# Side-chain swaps in a nanobody against 4-coumarate–CoA ligase

Target, 4-coumarate–CoA ligase from Mesangiospermae: FVVDRLKELIKYKAYQQVAPVELELILQSLPEIFDAAVMPYPHEEAGEIPMALVVRQPGSKITEAQIMEHVAKQVAPYKKVRKVLFIDSIPRSPAGKILRRQLSSHLSRL

Starting nanobody (both chains numbered sequentially, without an antibody scheme): QVQLQESGGGLVQAGGSLRLSCAASGNIVSIFNMGWYRQAPGKEREFVAAILSGGIINYADSVKGRFTISRDNAKNTVYLQMNSLKPEDTAVYYCASNYGGYWGQGTQVTVSS

This is the structural model for those sequences.
Amino acid sequence: FVVDRLKELIKYKAYQQVAPVELELILQSLPEIFDAAVMPYPHEEAGEIPMALVVRQPGSKITEAQIMEHVAKQVAPYKKVRKVLFIDSIPRSPAGKILRRQLSSHLSRL
Amino acid sequence: QVQLQESGGGLVQAGGSLRLSCAASGNIVSIFNMGWYRQAPGKEREFVAAILSGGIINYADSVKGRFTISRDNAKNTVYLQMNSLKPEDTAVYYCASNYGGYWGQGTQVTVSS
């Protein structure tokens, strides 16, 4: 392919081209999920991959694999959630926004 | 801190209806995910219904078609309309929000055969 057409290529960046909100909405469409946040997780080759922080409904037995499959059916491969962490709550402002700077504390638990 | 107060429980015969209310002390019903849960004696608390901030509504399979969750943002209140009640629906019903992780004190629903 000639150099003059290089600017027409759509380059895929893993996590940087993924809107966390798109994945968060897909996650919350599962009845077993009460709340969800998506954040970058460090990855040796990709730099960062999408990780879901999931608050399950009480008594839910939904697994990481089931959640990842649910997302994978609805998005392009580069948008796949590739890691899930189950947590008790997601920090939010009084206006309902996820306090994304506070999500990094969950990385120290891994 | 936000408080949640459930009301509307009571004794009802099988096949009957009840409407539960969950009044919030803060302006959270339009902003946050709100859910209804229940706990029968000797059992674990289980999910019943949720209404998400974006408007998505989810139900447990055991209540689909019989229960309807709704909200009134002006009153800062969430409702659970329970129709075609069965003895298996007997439980304390709790309201919860994803803001702060707080639960209400619960309201007793008893369905007699």

All structures and effects on binding here were computational predictions, not measurements.

## Step 1: I56L and N98Y

For the I56L/N98Y variant, the predicted call was sharply reduced binding. The model found no reliable pose, and the starting design remained the parent. In CDR3, N98 had rested against the target's strand residues F34 and D35, hydrogen-bonding to D35. A tyrosine may have been too long for that spot. The CDR2 residue I56 had only grazed target Q28, though its swap could also have mattered.

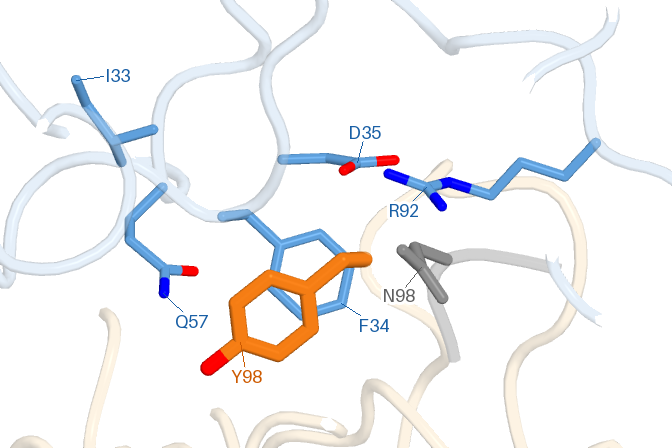
N98Y laid onto the parent's pose near target F34 and D35, with the old side chain gray, the new one orange and target residues blue. In every panel, a dashed line is a polar contact in that particular model; the text counts only contacts that most of the models share.

## Step 2: L52V and G100H

With L52V and G100H, we expected stronger binding than the parent's, and both swaps were kept. In CDR2, the smaller valine lay against target Q28 as leucine had, while the neighboring binder residue S53 gained a hydrogen bond to Q28. Perhaps the shorter side chain let the loop settle closer. Neither glycine nor histidine at CDR3 position 100 touched the target consistently.

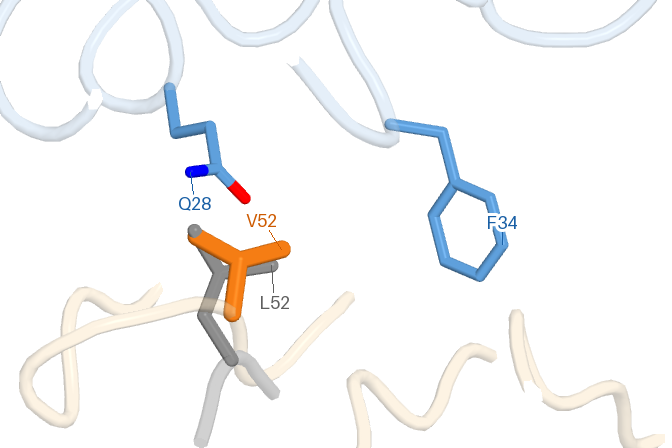
L52V beside target Q28 and F34.

## Step 3: F32Q, V52T and Y99F

Making F32Q, V52T and Y99F left the parent as by far the better predicted binder. The variant had no dependable pose and was dropped. The binder's F32, in CDR1, had covered target loop residues R92, P94 and G96, and its Y99 had leaned on P94. Rings pack well against proline and exposed backbone, so glutamine plausibly served less well. The swaps also removed the hydroxyl at 99 and put a polar group at 52, beside target Q28.

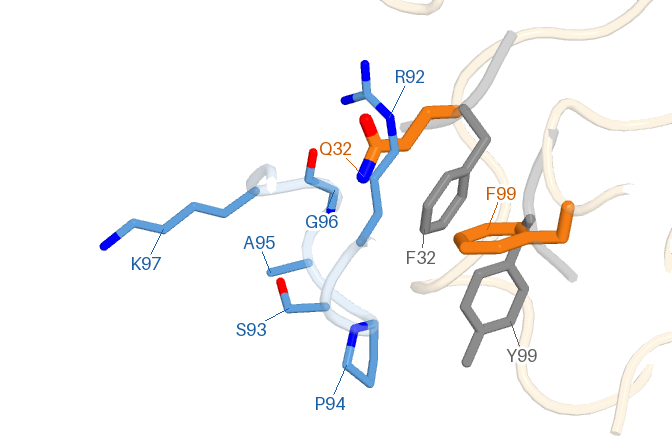
F32Q and Y99F laid onto the parent's pose by target R92, P94 and G96.

## Step 4: I31G, F32H and V52Y

The binder bearing I31G, F32H and V52Y outperformed the parent in the prediction and replaced it. H32 kept a ring against target R92 and G96 and added hydrogen bonds to the backbone of S93, P94 and G96, which phenylalanine's side chain could not make. Y52 reached farther than valine, packing against target Q28 and F34 and hydrogen-bonding to Q57 and the I33 backbone.

These polar rings seemed to outweigh two losses. Binder S53 gave up its bond to target Q28, and G31 only brushed target A95 and G96, where isoleucine had rested on A95.

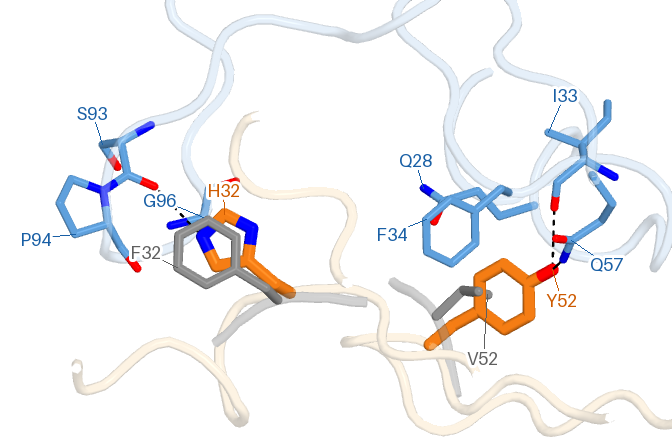
F32H and V52Y with target Q28, I33, F34, Q57, S93, P94 and G96.

## Step 5: I28T and N58W

Modeling suggested that, upon I28T and N58W, the binder gained affinity, so this variant became the parent. In CDR2, N58 had touched only target P31, whereas the broad tryptophan ring spread across S29, L30 and P31, at the end of a helix. In CDR1, I28 had grazed target P94, and T28 now formed a hydrogen bond with it, main chain to main chain.

Binder N27 and H32 also settled against P94, although H32 lost its packing on target R92 and its bonds to P94 and G96. The two swaps' contributions could not be separated.

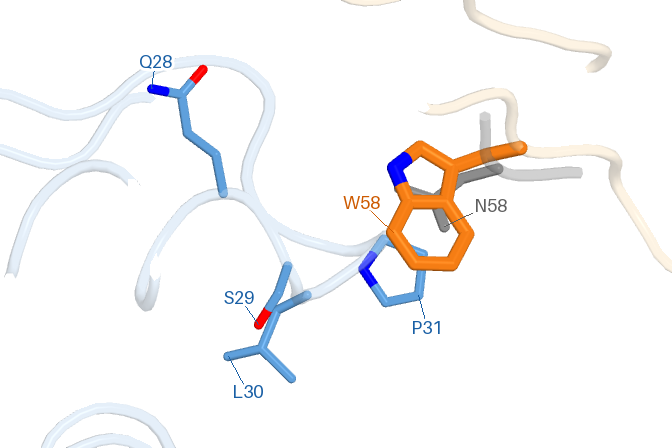
N58W beside target S29, L30 and P31.

## Step 6: G35W and W58M

The call on G35W with W58M was a steep predicted drop in binding, with no trustworthy pose, and the parent stayed. Binder G35 had sat just within reach of target F34, possibly leaving no room for tryptophan. Methionine at 58 remained hydrophobic but lacked the flat face that had covered target S29 to P31.

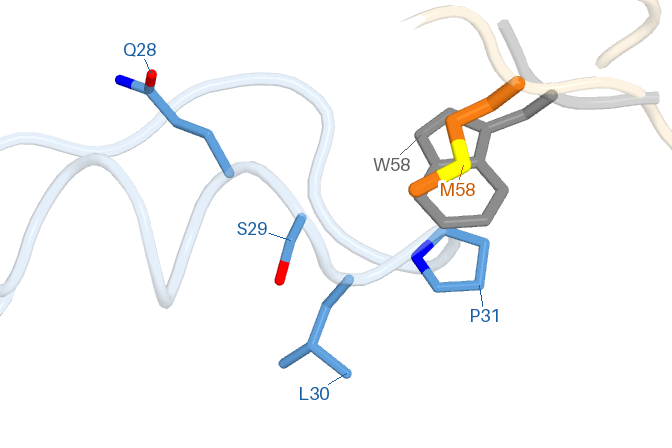
W58M near target S29, L30 and P31.

## Step 7: G31L, N33S and Y99L

For the G31L/N33S/Y99L variant, we expected much weaker binding than the parent's. It could not be placed with confidence and was discarded. In CDR1, N33 had hydrogen-bonded to target Q28 and the F34 backbone while packing against F34, a span probably beyond serine. Leucine at 99 removed the ring lying along target R92, S93 and P94, and leucine at 31 added bulk near target A95 and G96.

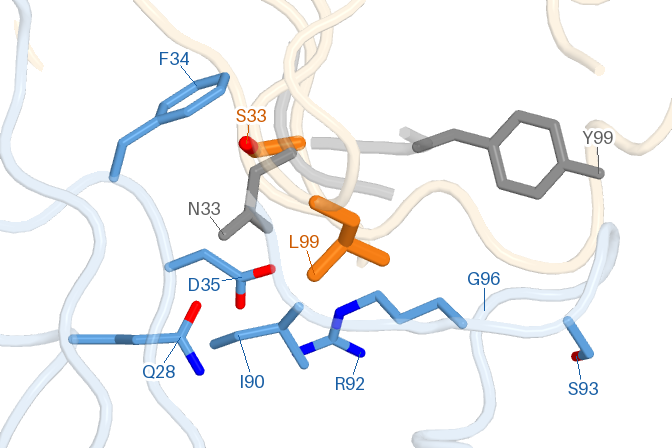
Y99L and N33S laid onto the parent's pose near target Q28, F34, R92 and S93.

## Step 8: T28I, W58N and H100P

Against T28I, W58N and H100P together, the parent remained the better predicted binder. The first two swaps undid step 5. N58 touched target P31 and bonded to the Q28 backbone but left S29 and L30 uncovered. Binder positions 27 and 28 lost their hold on target P94, even as H32 regained its earlier contacts. Proline at 100 lost histidine's faint touch on target S89.

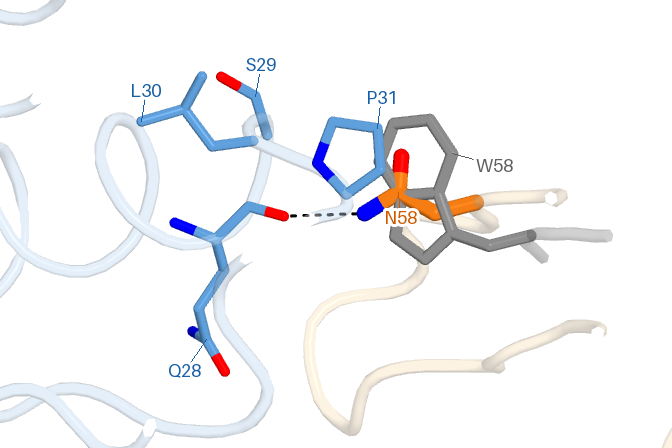
W58N with target Q28, S29, L30 and P31.

## Step 9: T28S and G31F

The binder bearing T28S and G31F fell far short of the parent in the prediction and was set aside. F31 packed against target A95, which glycine had only skimmed, and binder H32 gained a bond to the target's P94 backbone. However, S28 lost the main-chain bond to P94, and binder N27 slipped off that proline. The bulky ring may have displaced CDR1.

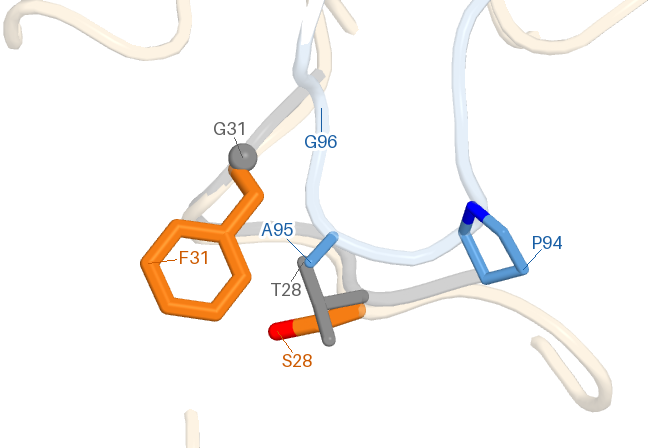
G31F and T28S by target P94, A95 and G96.

## Step 10: G31F, W58N and Y99R

Modeling suggested that G31F, W58N and Y99R cost the binder a great deal of affinity, and none was kept. F31 again met target A95, and binder N27 and T28 lost their P94 contacts even with threonine in place, supporting the idea that phenylalanine shifted the loop. H32 traded its bond to target S93 for one to P94. R99 touched only P94, losing tyrosine's packing on target R92 and S93, and N58 again left target S29 and L30 bare.

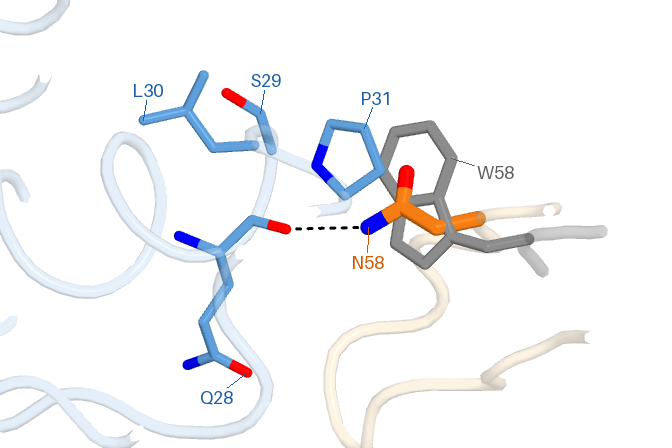
W58N alongside target Q28 through P31.

## Step 11: T28I, Y52L and W58N

Combining T28I, Y52L and W58N gave a much poorer predicted binder, so the parent stood. Leucine at 52 kept the contact with target Q28 but lost F34 and the hydrogen bonds to I33 and Q57. I28 only grazed target P94, and N58 held only P31. Step 8 had shared those two reversions and fallen less, which pointed to Y52L as an added cost, although position 100 also differed.

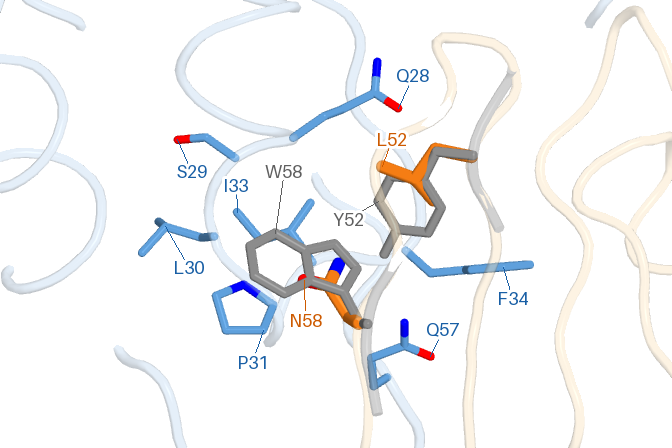
Y52L and W58N with target Q28, P31, I33, F34 and Q57.

## Step 12: W58N and N98R

For W58N with N98R, the predicted call was greatly reduced binding. No convincing pose emerged, and both swaps were dropped. Arginine might have seemed a natural partner for target D35, but N98 had already bonded to it while fitting against target F34. As in step 1, a longer side chain may not have fit. The binder had also lost its tryptophan over target S29 to P31.

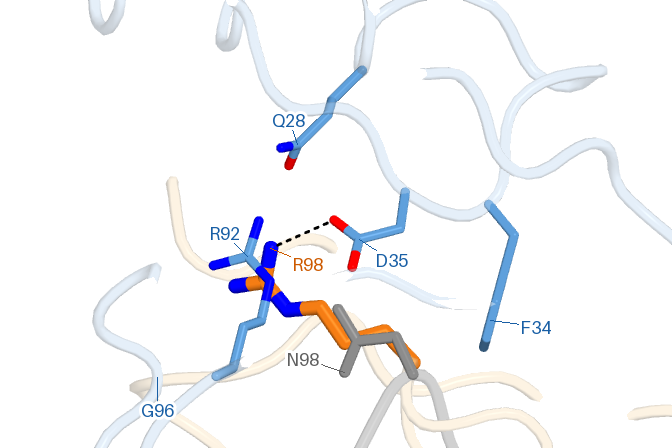
N98R near target F34, D35 and R92.

## Step 13: G26I and Y52I

With G26I and Y52I, we expected binding far below the parent's, and the variant went no further. Isoleucine at 52, shorter and without a hydroxyl, only skimmed target Q28 and F34 and made neither of tyrosine's hydrogen bonds. In CDR1, G26 had grazed target P94, while I26 made no lasting contact. Binder N27 and H32 stopped packing on P94, and T28 exchanged its hydrogen bond there for packing, though H32 gained a bond to it.

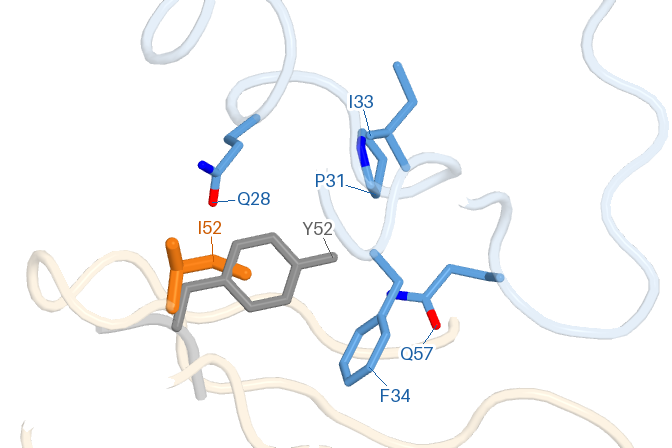
Y52I among target Q28, I33, F34 and Q57.

## Step 14: T28S and H100F

The parent held its place as the better predicted binder against T28S with H100F. S28 preserved the main-chain bond to target P94, so its loss in step 9 more likely reflected G31F. F100 brushed target S89 just as histidine had. Only binder N27's packing on P94 disappeared, so the contacts explained little of the decline.

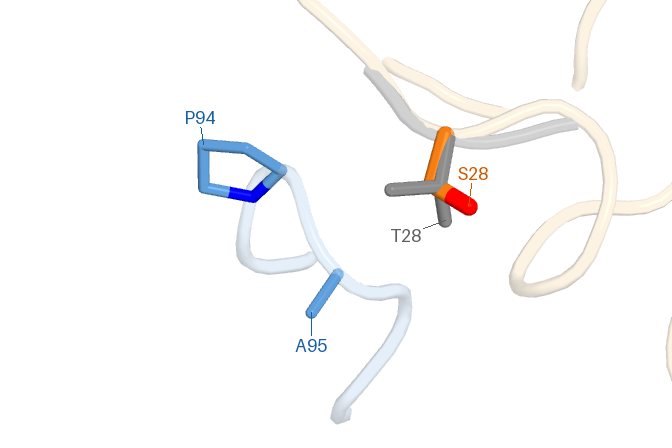
T28S beside target P94 and A95.

## Step 15: Y52I and G101F

The binder bearing Y52I and G101F was predicted to bind far more weakly than the parent, lacked a reliable pose and was not kept. Isoleucine again removed the ring and hydroxyl that had linked target Q28, I33, F34 and Q57. Binder G101 had only grazed target S89, and phenylalanine there may have strained CDR3 or crowded the target.

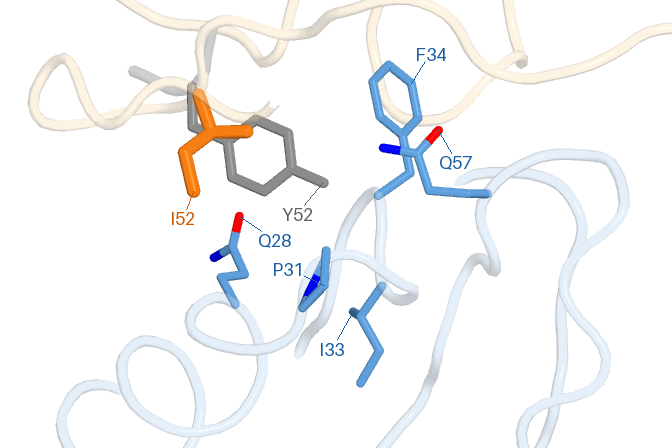
Y52I laid onto the parent's pose near target Q28, I33, F34 and Q57.

## Step 16: H32S and W58L

Modeling suggested a large loss of affinity upon H32S and W58L, with no dependable pose, and the parent was retained. H32 had bonded to the target's S93 backbone while lying on P94, A95 and G96. Serine could still hydrogen-bond but offered little surface. Leucine at 58 likewise had less area than tryptophan for target S29 to P31.

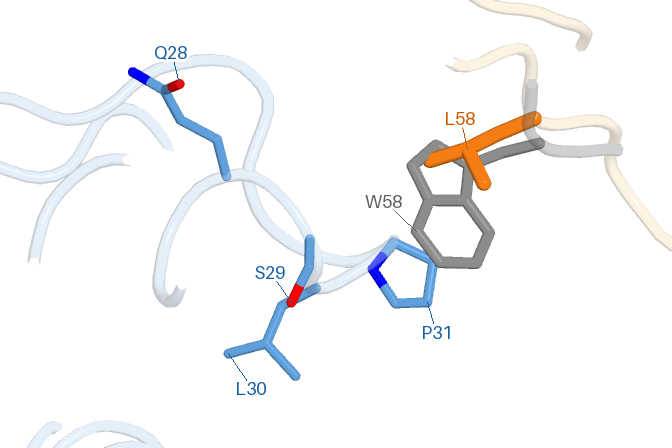
W58L by target S29, L30 and P31.

## Step 17: W58N and H100G

For W58N with H100G, the predicted call was reduced binding, and the parent stayed. N58 touched target P31 and bonded to the Q28 backbone, and binder I56 gained packing on Q28. These apparently did not make up for uncovering target S29 and L30. Glycine at 100 also lost the light touch on target S89.

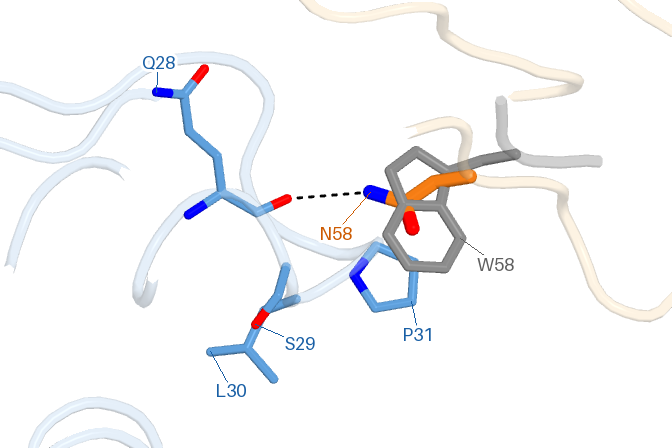
W58N next to target Q28, S29, L30 and P31.

## What the predictions favored

The best design came from step 5 and differed from the start by I28T, I31G, F32H, L52Y, N58W and G100H. It was predicted to bind far better than the starting nanobody, with a confidently modeled interface.

Final sequence: QVQLQESGGGLVQAGGSLRLSCAASGNTVSGHNMGWYRQAPGKEREFVAAIYSGGIIWYADSVKGRFTISRDNAKNTVYLQMNSLKPEDTAVYYCASNYHGYWGQGTQVTVSS

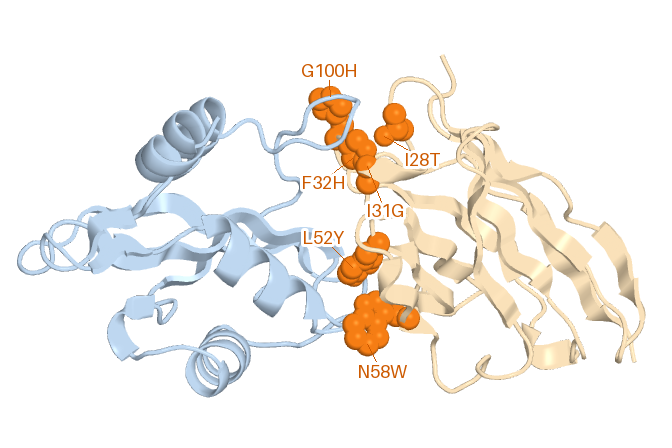
The final complex, with the target pale blue, the binder pale orange and side chains that differ from the start as orange spheres.

Because every step combined swaps, the preferences at single positions remained inferences. Around target Q28 to D35, the predictions favored large aromatics in CDR2. Binder Y52 supplied a ring for Q28 and F34 plus hydrogen bonds to I33 and Q57, and W58 covered S29 to P31. Compact amides, N33 and N98, suited the polar partners Q28, D35 and the F34 backbone. The binder's framework aromatics Y37, F47 and W103, never varied, met target Q57 and P58.

On the target's R92 to G96 loop, the predictions favored rings and backbone hydrogen bonds. The binder offered a polar ring at H32, a tyrosine at 99, and N27 and T28 held close to P94, probably helped by the small G31. Its H100 fared better than the alternatives tried, with little contact to explain why.

The changes to avoid, by these predictions, were trading the rings at binder positions 32, 52, 58 and 99 for nonaromatic side chains, shortening N33, lengthening N98, and adding bulk at glycines 26, 31, 35 and 101.